Designing a minibinder for a Macrostomum lignano DUF3421 protein

The target is a DUF3421 domain-containing protein from Macrostomum lignano.

Target sequence: MSDVTFGTTVGVELCLSWRPASGSEIPDNAADAGGQCYVIRAEHKGEWVPGKLVRGQACAYISFGGRELPVHSYQVLVRSCTDRFGVGFTWAPVRDGVLPQRALVAGSDRGSPLFVVRGKCNGEVCTGKAVLGHHRAYVPYGGEERALDSFEVLVFNCGSK

Starting binder: DRLRERIKDYVSEYSEDNGVSKIAKSFMLELVDNMNQDLLLSITVEEIEKLVQKFGVNMPHWQ

Predicted starting complex, target first:
């Protein structure tokens, strides 16, 4: 048998995908949002909520209902393949509270889409969520759901070359 | 250029037939516009359909 097997797969994998993880596990291919902060999402009350995993902490966190909630089972955003088709991802700044088009939908809040964001709290990179129609993003920090006026949203883009 | 346009026509038809969001369709069309000739010659119908499906899941229509 061949040691290297590419089974013919019917599907095409995007180079960014969600991988199950637990505890403080950080997959080798986890997408670093900066400052060793990684994007996660966890299921809460039947819906997926984007949040953060910071290297060195015992678990991941989401923000919900005004609080920073610990989560011990979650999915980590990973870079899962070499892009053949020119599909990219980038952090796009939010201007005047307007969410960029082509933002990755990573969850929902009572049926409204949630997008992946990053921003800073006291100089520390944090990842979390933006809600369609809201002007501020929300990240877990310091036991609280912290609102951010300045943040970036994860978007699809075409390669610029 | 005939190939690129045929692929774009197929993307539009497939997206409409499968209820793929306008955002995902638009992104795929832009992606095809940016593909070099080698990729256009090698990409399969199956790969096109799977890309459109994955964009639709990750950029669903909500506007």
């Amino acid at each position: 048998m061949s040691d290297v097997t590419f089974g013919t797969t019917v599907g095409v994998e995007l180079c960014l995908s969600w991988r199950p993880a637990s505890g403080s596990e950080i997959p080798d291919n986890a997408a670093d949002a900066g400052g060793q902060c990684y994007v996660i999402r966890a299921e809460h009350k039947g819906e997926w909520v984007p949040g953060k995993l910071v290297r060195g902490q015992a678990c991941a966190y989401i923000s919900f209902g005004g609080r920073e909630l610990p989560v011990h089972s979650y999915q980590v955003l990973v870079r899962s393949c070499t892009d053949r088709f020119g599909v990219g991802f980038t952090w796009a700044p939010v201007r005047d509270g307007v969410l960029p088009q082509r933002a990755l939908v990573a969850g929902s809040d009572r049926g409204s889409p949630l997008f992946v964001v990053r921003g800073k709290c006291n100089g520390e990179v944090c990842t979390g969520k933006a809600v369609l129609g809201h002007h501020r993003a929300y990240v877990p920090y310091g036991g609280e759901e912290r609102a951010l006026d300045s943040f970036e949203v994860l978007v699809f883009n075409c390669g610029s070359k | 250029d005939r190939l690129r346009e045929r692929i774009k026509d197929y993307v539009s038809e497939y997206s409409e037939d499968n209820g793929v969001s306008k955002i995902a369709k638009s992104f795929m069309l832009e992606l095809v516009d940016n593909m070099n000739q080698d990729l256009l010659l090698s990409i399969t119908v199956e790969e096109i359909e799977k890309l459109v499906q994955k964009f639709g899941v990750n950029m669903p229509h909500w506007q």

All structures and binding outcomes here are computed predictions, not measurements.

1. Binder Glu30 forms a salt bridge with target Arg102 and touches Cys158, while binder Met59 rests on Arg102 and Phe156. Do E30K and M59R strengthen or weaken the predicted complex? Result: They weaken it greatly, and the starting binder remains the working design. No reliable pose emerges. Both replacements put positive charge near Arg102, so repulsion is a likely cause.

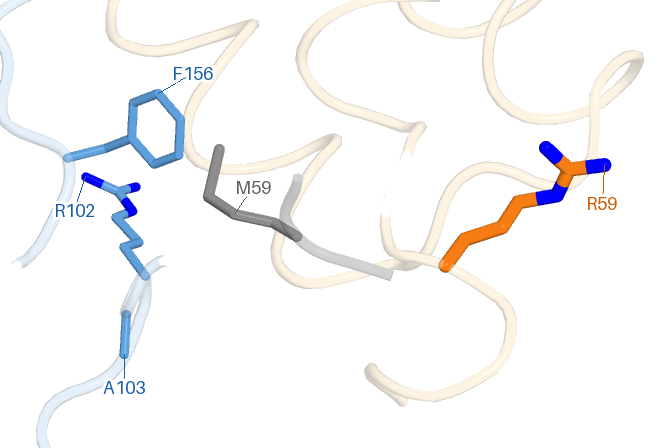
M59R overlaid on the earlier pose near target Arg102 and Phe156, with the old side chain gray, the new one orange and target residues blue. In every panel, a dashed line is a polar contact in that particular model; the text goes by what most predictions agree on, which may be fewer bonds.

2. Binder Ile23 lies against target Arg102, and binder Ser42 hydrogen-bonds to target Arg84. Gain, loss or no change from I23V and S42E? Result: A predicted gain, and both replacements enter the working design. Val23 keeps the Arg102 contact, while Glu42 only grazes Arg84. Their opposite charges may help, but the contacts do not clearly explain the improvement.

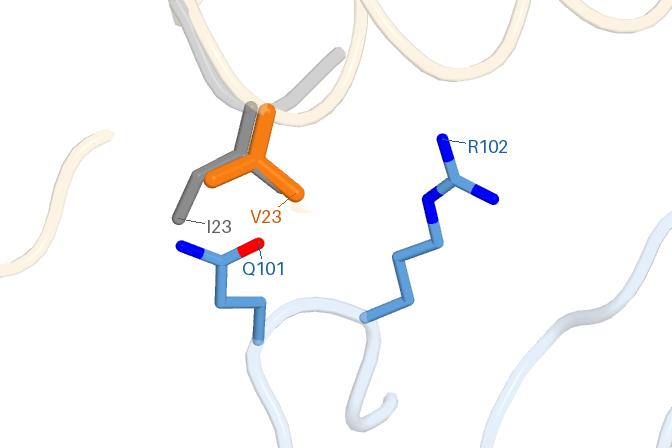
I23V beside target Gln101 and Arg102.

3. Binder Phe55 sits on target Leu14 and Val87. Binder Asn58 touches target Leu104 and Phe156 and shares a backbone hydrogen bond with Val105. Is the F55M, N58Q candidate a stronger binder than the working design? Result: No, it is predicted to be far weaker and is dropped. Its placement is uncertain. Flexible methionine may cover the nonpolar patch less well than a ring, or the longer glutamine may disturb the backbone pairing.

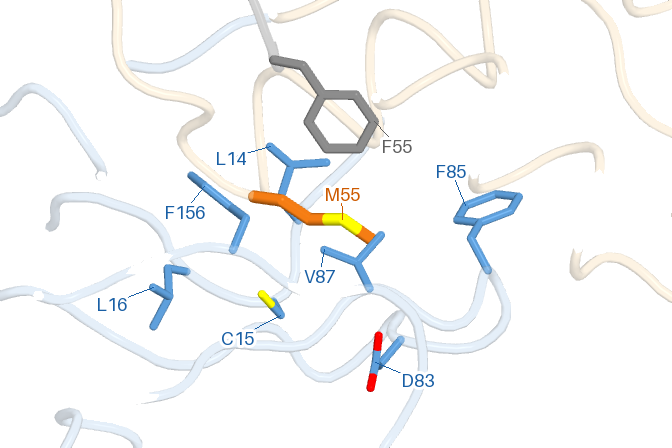
F55M overlaid on the earlier pose near target Leu14, Val87 and Phe156.

4. Binder Val23 and Met59 both contact target Arg102, and Met59 also reaches Phe156. Do V23L and M59Q strengthen or weaken the modelled complex? Result: They weaken it sharply, and neither is kept. The model finds no dependable arrangement. A polar amide may suit Phe156 less well than methionine does, though leucine could also contribute.

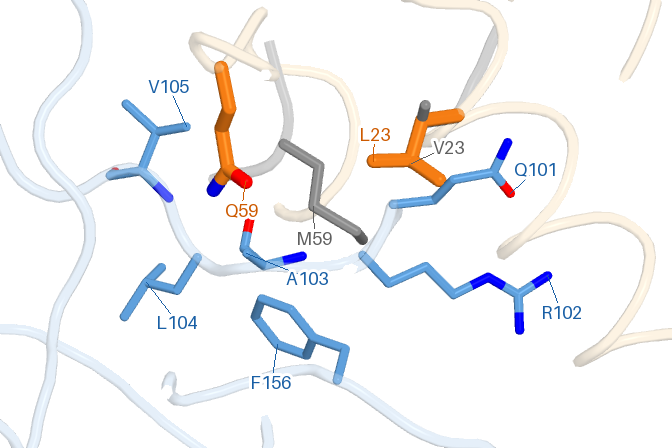
M59Q and V23L overlaid on the earlier pose near target Gln101, Arg102 and Phe156.

5. Binder Val23 touches target Arg102, while binder Trp62 spans target Pro113, Phe115 and Leu132. Gain, loss or no change from V23L and W62F? Result: A large predicted loss, so the working design stands. Leu23 touches Gln101 as well as Arg102; Phe62 keeps Phe115 and Leu132 but loses Pro113. The smaller ring may cover too little surface. However, V23L appears in both this candidate and the previous one, so it remains a suspect.

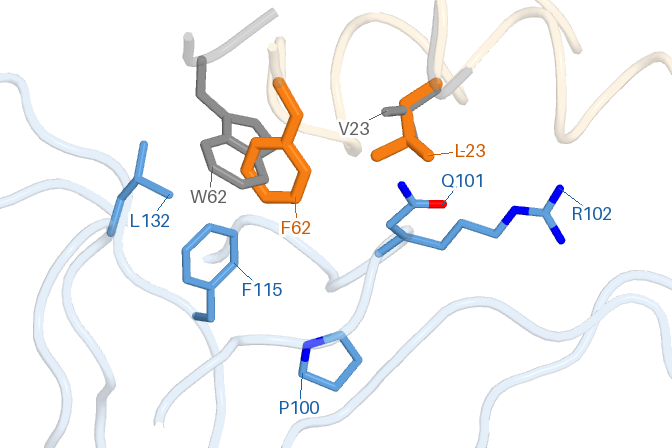
W62F and V23L near target Arg102, Phe115 and Leu132, with the old binder overlaid on the new pose.

6. Binder Phe27 contacts target Val87, Arg102, Phe156, Asn157 and Cys158, and binder Leu51 meets target Val12 and Phe85. Does the F27L, L51Y candidate bind more strongly than the working design? Result: No, far more weakly by prediction, and it is set aside. No convincing pose is found. Leucine may leave a gap where the ring lay, and tyrosine may crowd its nonpolar site.

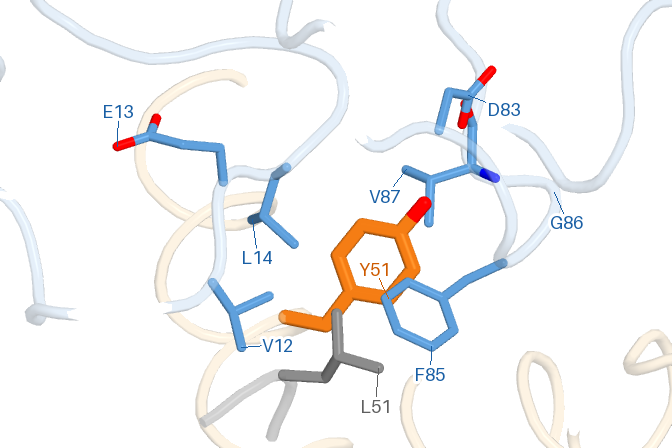
L51Y overlaid on the earlier pose near target Val12 and Phe85.

7. In the binder's terminal loop, Pro60 touches target Val105 and His61 makes no lasting target contact. Do P60K and H61Y strengthen or weaken the predicted complex? Result: They strengthen it greatly, and both join the working design. Lys60 has no steady partner, but Tyr61 lies against target Val105, Pro113 and Leu132. Elsewhere, binder Lys50 gains target Thr9 and Val10, and binder Lys54 forms a salt bridge with target Asp3. Binder Val23 and Ser26 let go of Arg102, and binder Phe27 leaves Val87. Tyrosine covering a nonpolar patch plausibly helps, although removing proline may also free the loop to settle.

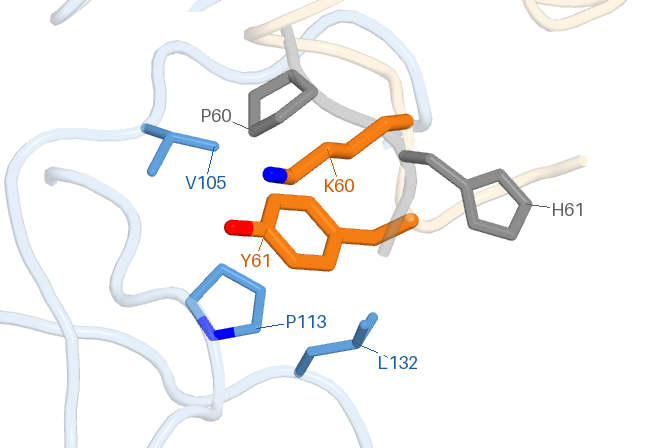
H61Y and P60K near target Val105, Pro113 and Leu132.

8. Binder Gln53 brushes target Thr9, and binder Phe55 rests on target Leu14, Val87 and Phe156. Gain, loss or no change from Q53E and F55Y? Result: A predicted loss, and both are discarded. Tyr55 keeps the same partners, while Glu53 has no steady one. Binder Lys50 loses target Val10, and binder Lys54 loses target Thr5 and the Asp3 salt bridge. The new acid may draw these lysines away, or the hydroxyl may sit poorly among nonpolar residues.

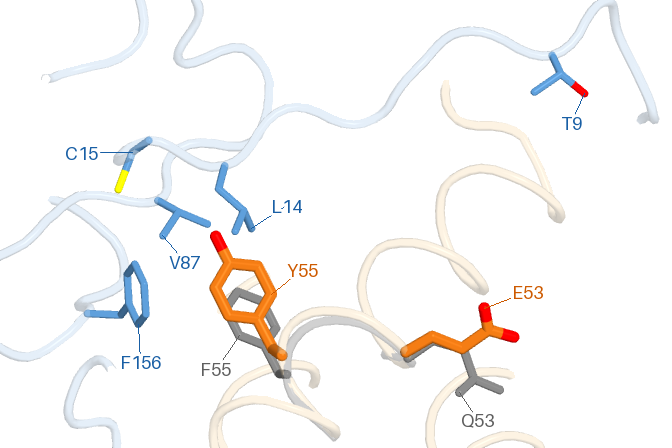
F55Y and Q53E near target Thr9, Leu14, Val87 and Phe156.

9. Binder Glu30 pairs with target Arg102 and touches Cys158; binder Leu31 covers target Gly86, Val87 and Cys158. Is the E30K, L31A candidate a stronger binder than the working design? Result: No, it is predicted to be much weaker and goes no further. Its binding position is unresolved. Lysine again faces a like charge, and alanine probably leaves a hollow.

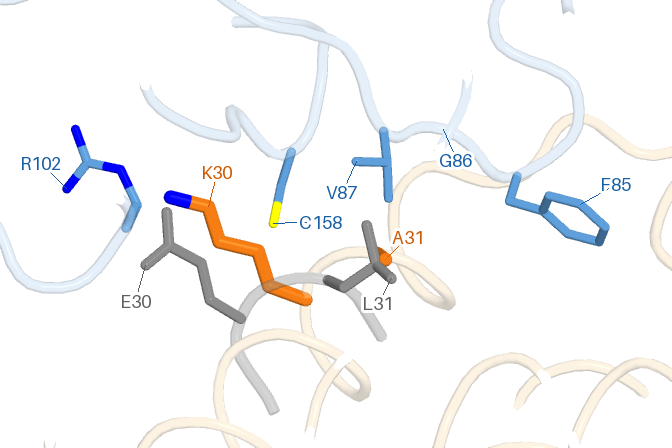
L31A and E30K near target Gly86, Val87, Arg102 and Cys158.

10. Binder Leu31 lies on target Gly86, Val87 and Cys158, and binder Leu51 on target Val12 and Phe85. Do L31F and L51F strengthen or weaken the computed complex? Result: They weaken it severely, so both leucines stay. The candidate cannot be placed reliably. Both sites remain nonpolar, which suggests that at least one ring has the wrong size or shape.

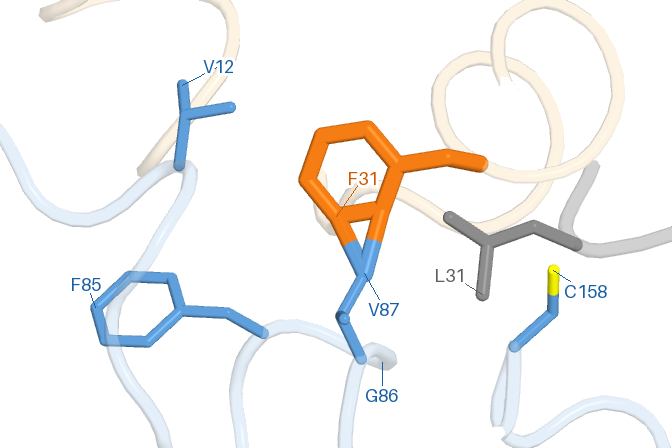
L31F near target Gly86, Val87 and Cys158.

11. Binder Glu42 and Glu47 both form salt bridges with target Arg84 in the working design, and Glu47 also touches Phe85. Gain, loss or no change from E42P and E47K? Result: A large predicted loss, and neither carries forward. There is no trustworthy pose. Arg84 loses its acidic partners and may repel lysine, while proline could distort the binder's third helix.

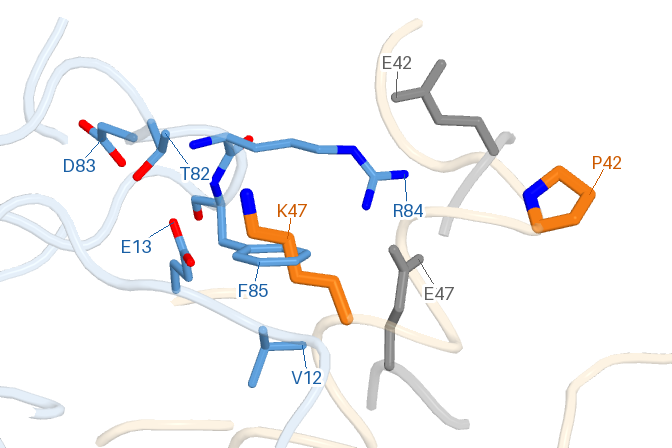
E47K and E42P overlaid on the earlier pose near target Arg84 and Phe85.

12. Binder Glu30 bridges to target Arg102 and touches Cys158, while binder Glu42 bridges to target Arg84. Does the E30G, E42V candidate bind more strongly than the working design? Result: No, its expected binding is far weaker, and the glutamates stay. No clear docking emerges. Losing charge pairing at the arginines may suffice without any charge reversal, though glycine could also loosen the second helix.

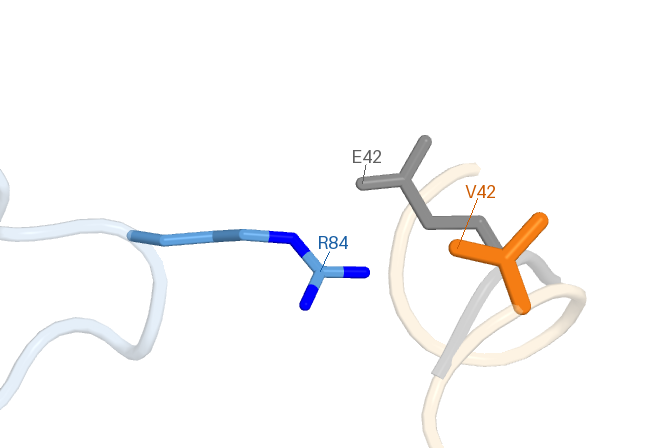
E42V overlaid on the earlier pose beside target Arg84.

13. Binder Phe27 contacts target Arg102, Phe156, Asn157 and Cys158, and binder Asn34 also touches Cys158. Do F27Y and N34Q strengthen or weaken the predicted complex? Result: They weaken it greatly and are left behind. The pose is too uncertain to interpret. Although the replacements are conservative, there may be no room for an added hydroxyl or a longer amide.

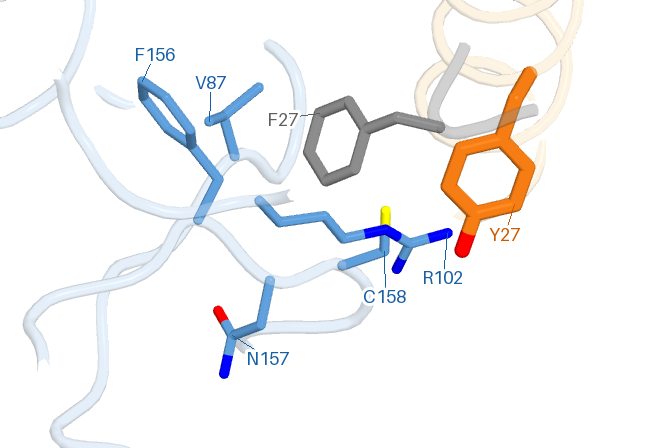
F27Y overlaid on the earlier pose near target Arg102, Phe156 and Cys158.

14. Binder Leu31 rests on target Gly86, Val87 and Cys158, and binder Glu42 pairs with target Arg84. Gain, loss or no change from L31G and E42S? Result: A large predicted loss, leaving the working design unchanged. The model gives no firm placement. Serine was compatible with the starting pose, so suspicion falls more on glycine, which removes the packing side chain and tends to destabilize helices.

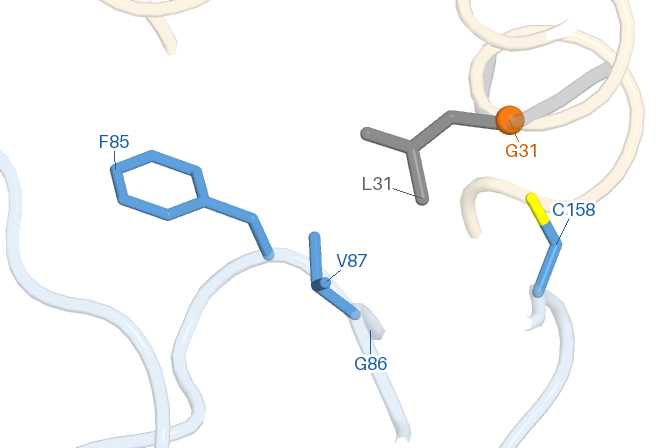
L31G overlaid on the earlier pose near target Gly86, Val87 and Cys158.

15. Binder Phe27 lies against target Arg102 and the Phe156 to Cys158 strand, while binder Leu51 touches target Val12 and Phe85. Is the F27K, L51M candidate a stronger binder than the working design? Result: No, it is modelled as far weaker and is dropped. No credible pose appears. Lysine trades the ring for a positive charge beside Arg102, probably a harsher change than leucine to methionine.

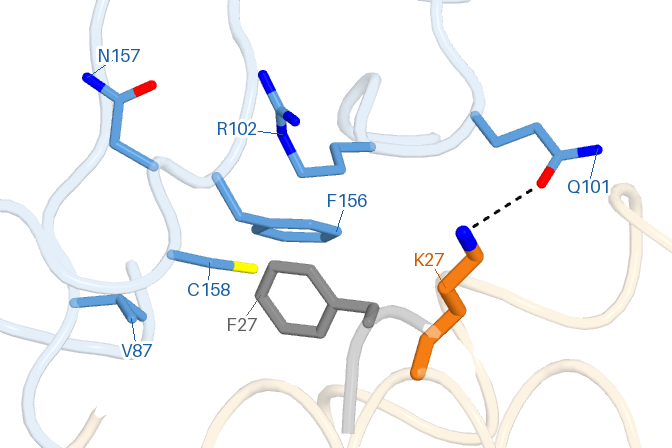
F27K near target Arg102, Phe156 and Cys158.

16. Binder Leu39 and Glu47 both meet target Arg84 and Phe85, with Glu47 forming a salt bridge to the arginine. Do L39F and E47T strengthen or weaken the predicted complex? Result: They weaken it substantially, and neither is adopted. The binder's position is again uncertain. Threonine cannot supply the salt bridge, and phenylalanine may crowd Phe85.

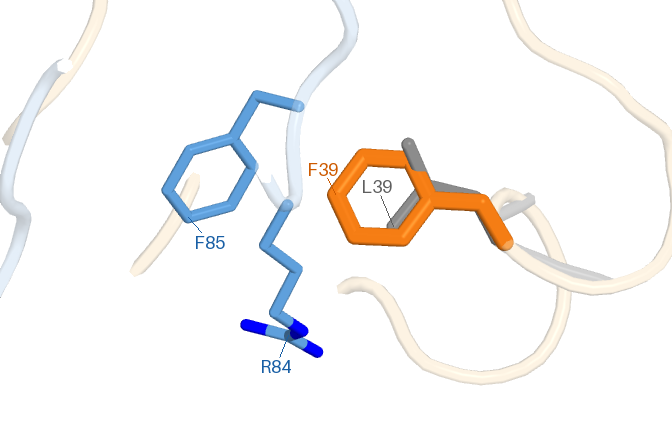
L39F overlaid on the earlier pose near target Arg84 and Phe85.

The best design overall is candidate 7, which carries I23V, S42E, P60K and H61Y and is predicted to bind far better than the starting binder.

Final binder: DRLRERIKDYVSEYSEDNGVSKVAKSFMLELVDNMNQDLLLEITVEEIEKLVQKFGVNMKYWQ

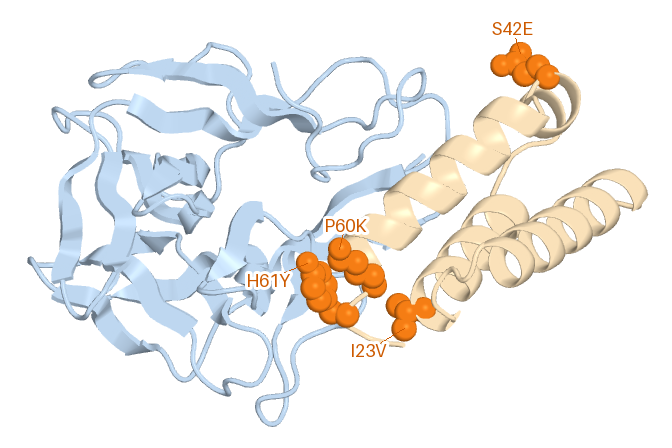
The whole final complex, with the target pale blue, the binder pale orange and side chains that differ from the start as orange spheres.

What does this target want from a binder? Replacements were always made in pairs, so preferences at single positions are inferences. The predictions favor a closely fitted nonpolar core: binder Phe27 and Leu31 around target Cys158, Leu39, Ile43 and Leu51 on target Phe85, and Phe55 and Met59 on target Phe156. They favor acids facing the target's arginines, with binder Glu30 at Arg102 and Glu42 and Glu47 at Arg84, and a base, binder Lys54, at target Asp3.

Near the binder's end, the predictions favor Asn58, which hydrogen-bonds to the backbone of target Ala103 and Val105, followed by large aromatics. Binder Tyr61 covers target Val105, Pro113 and Leu132, while binder Trp62 reaches Leu99 through Gln101, Phe115 and Leu132.

They argue against positive charge near the target's arginines, removing the acids that face them, putting glycine or proline in the contacting helices, and making core side chains smaller, bulkier or more polar.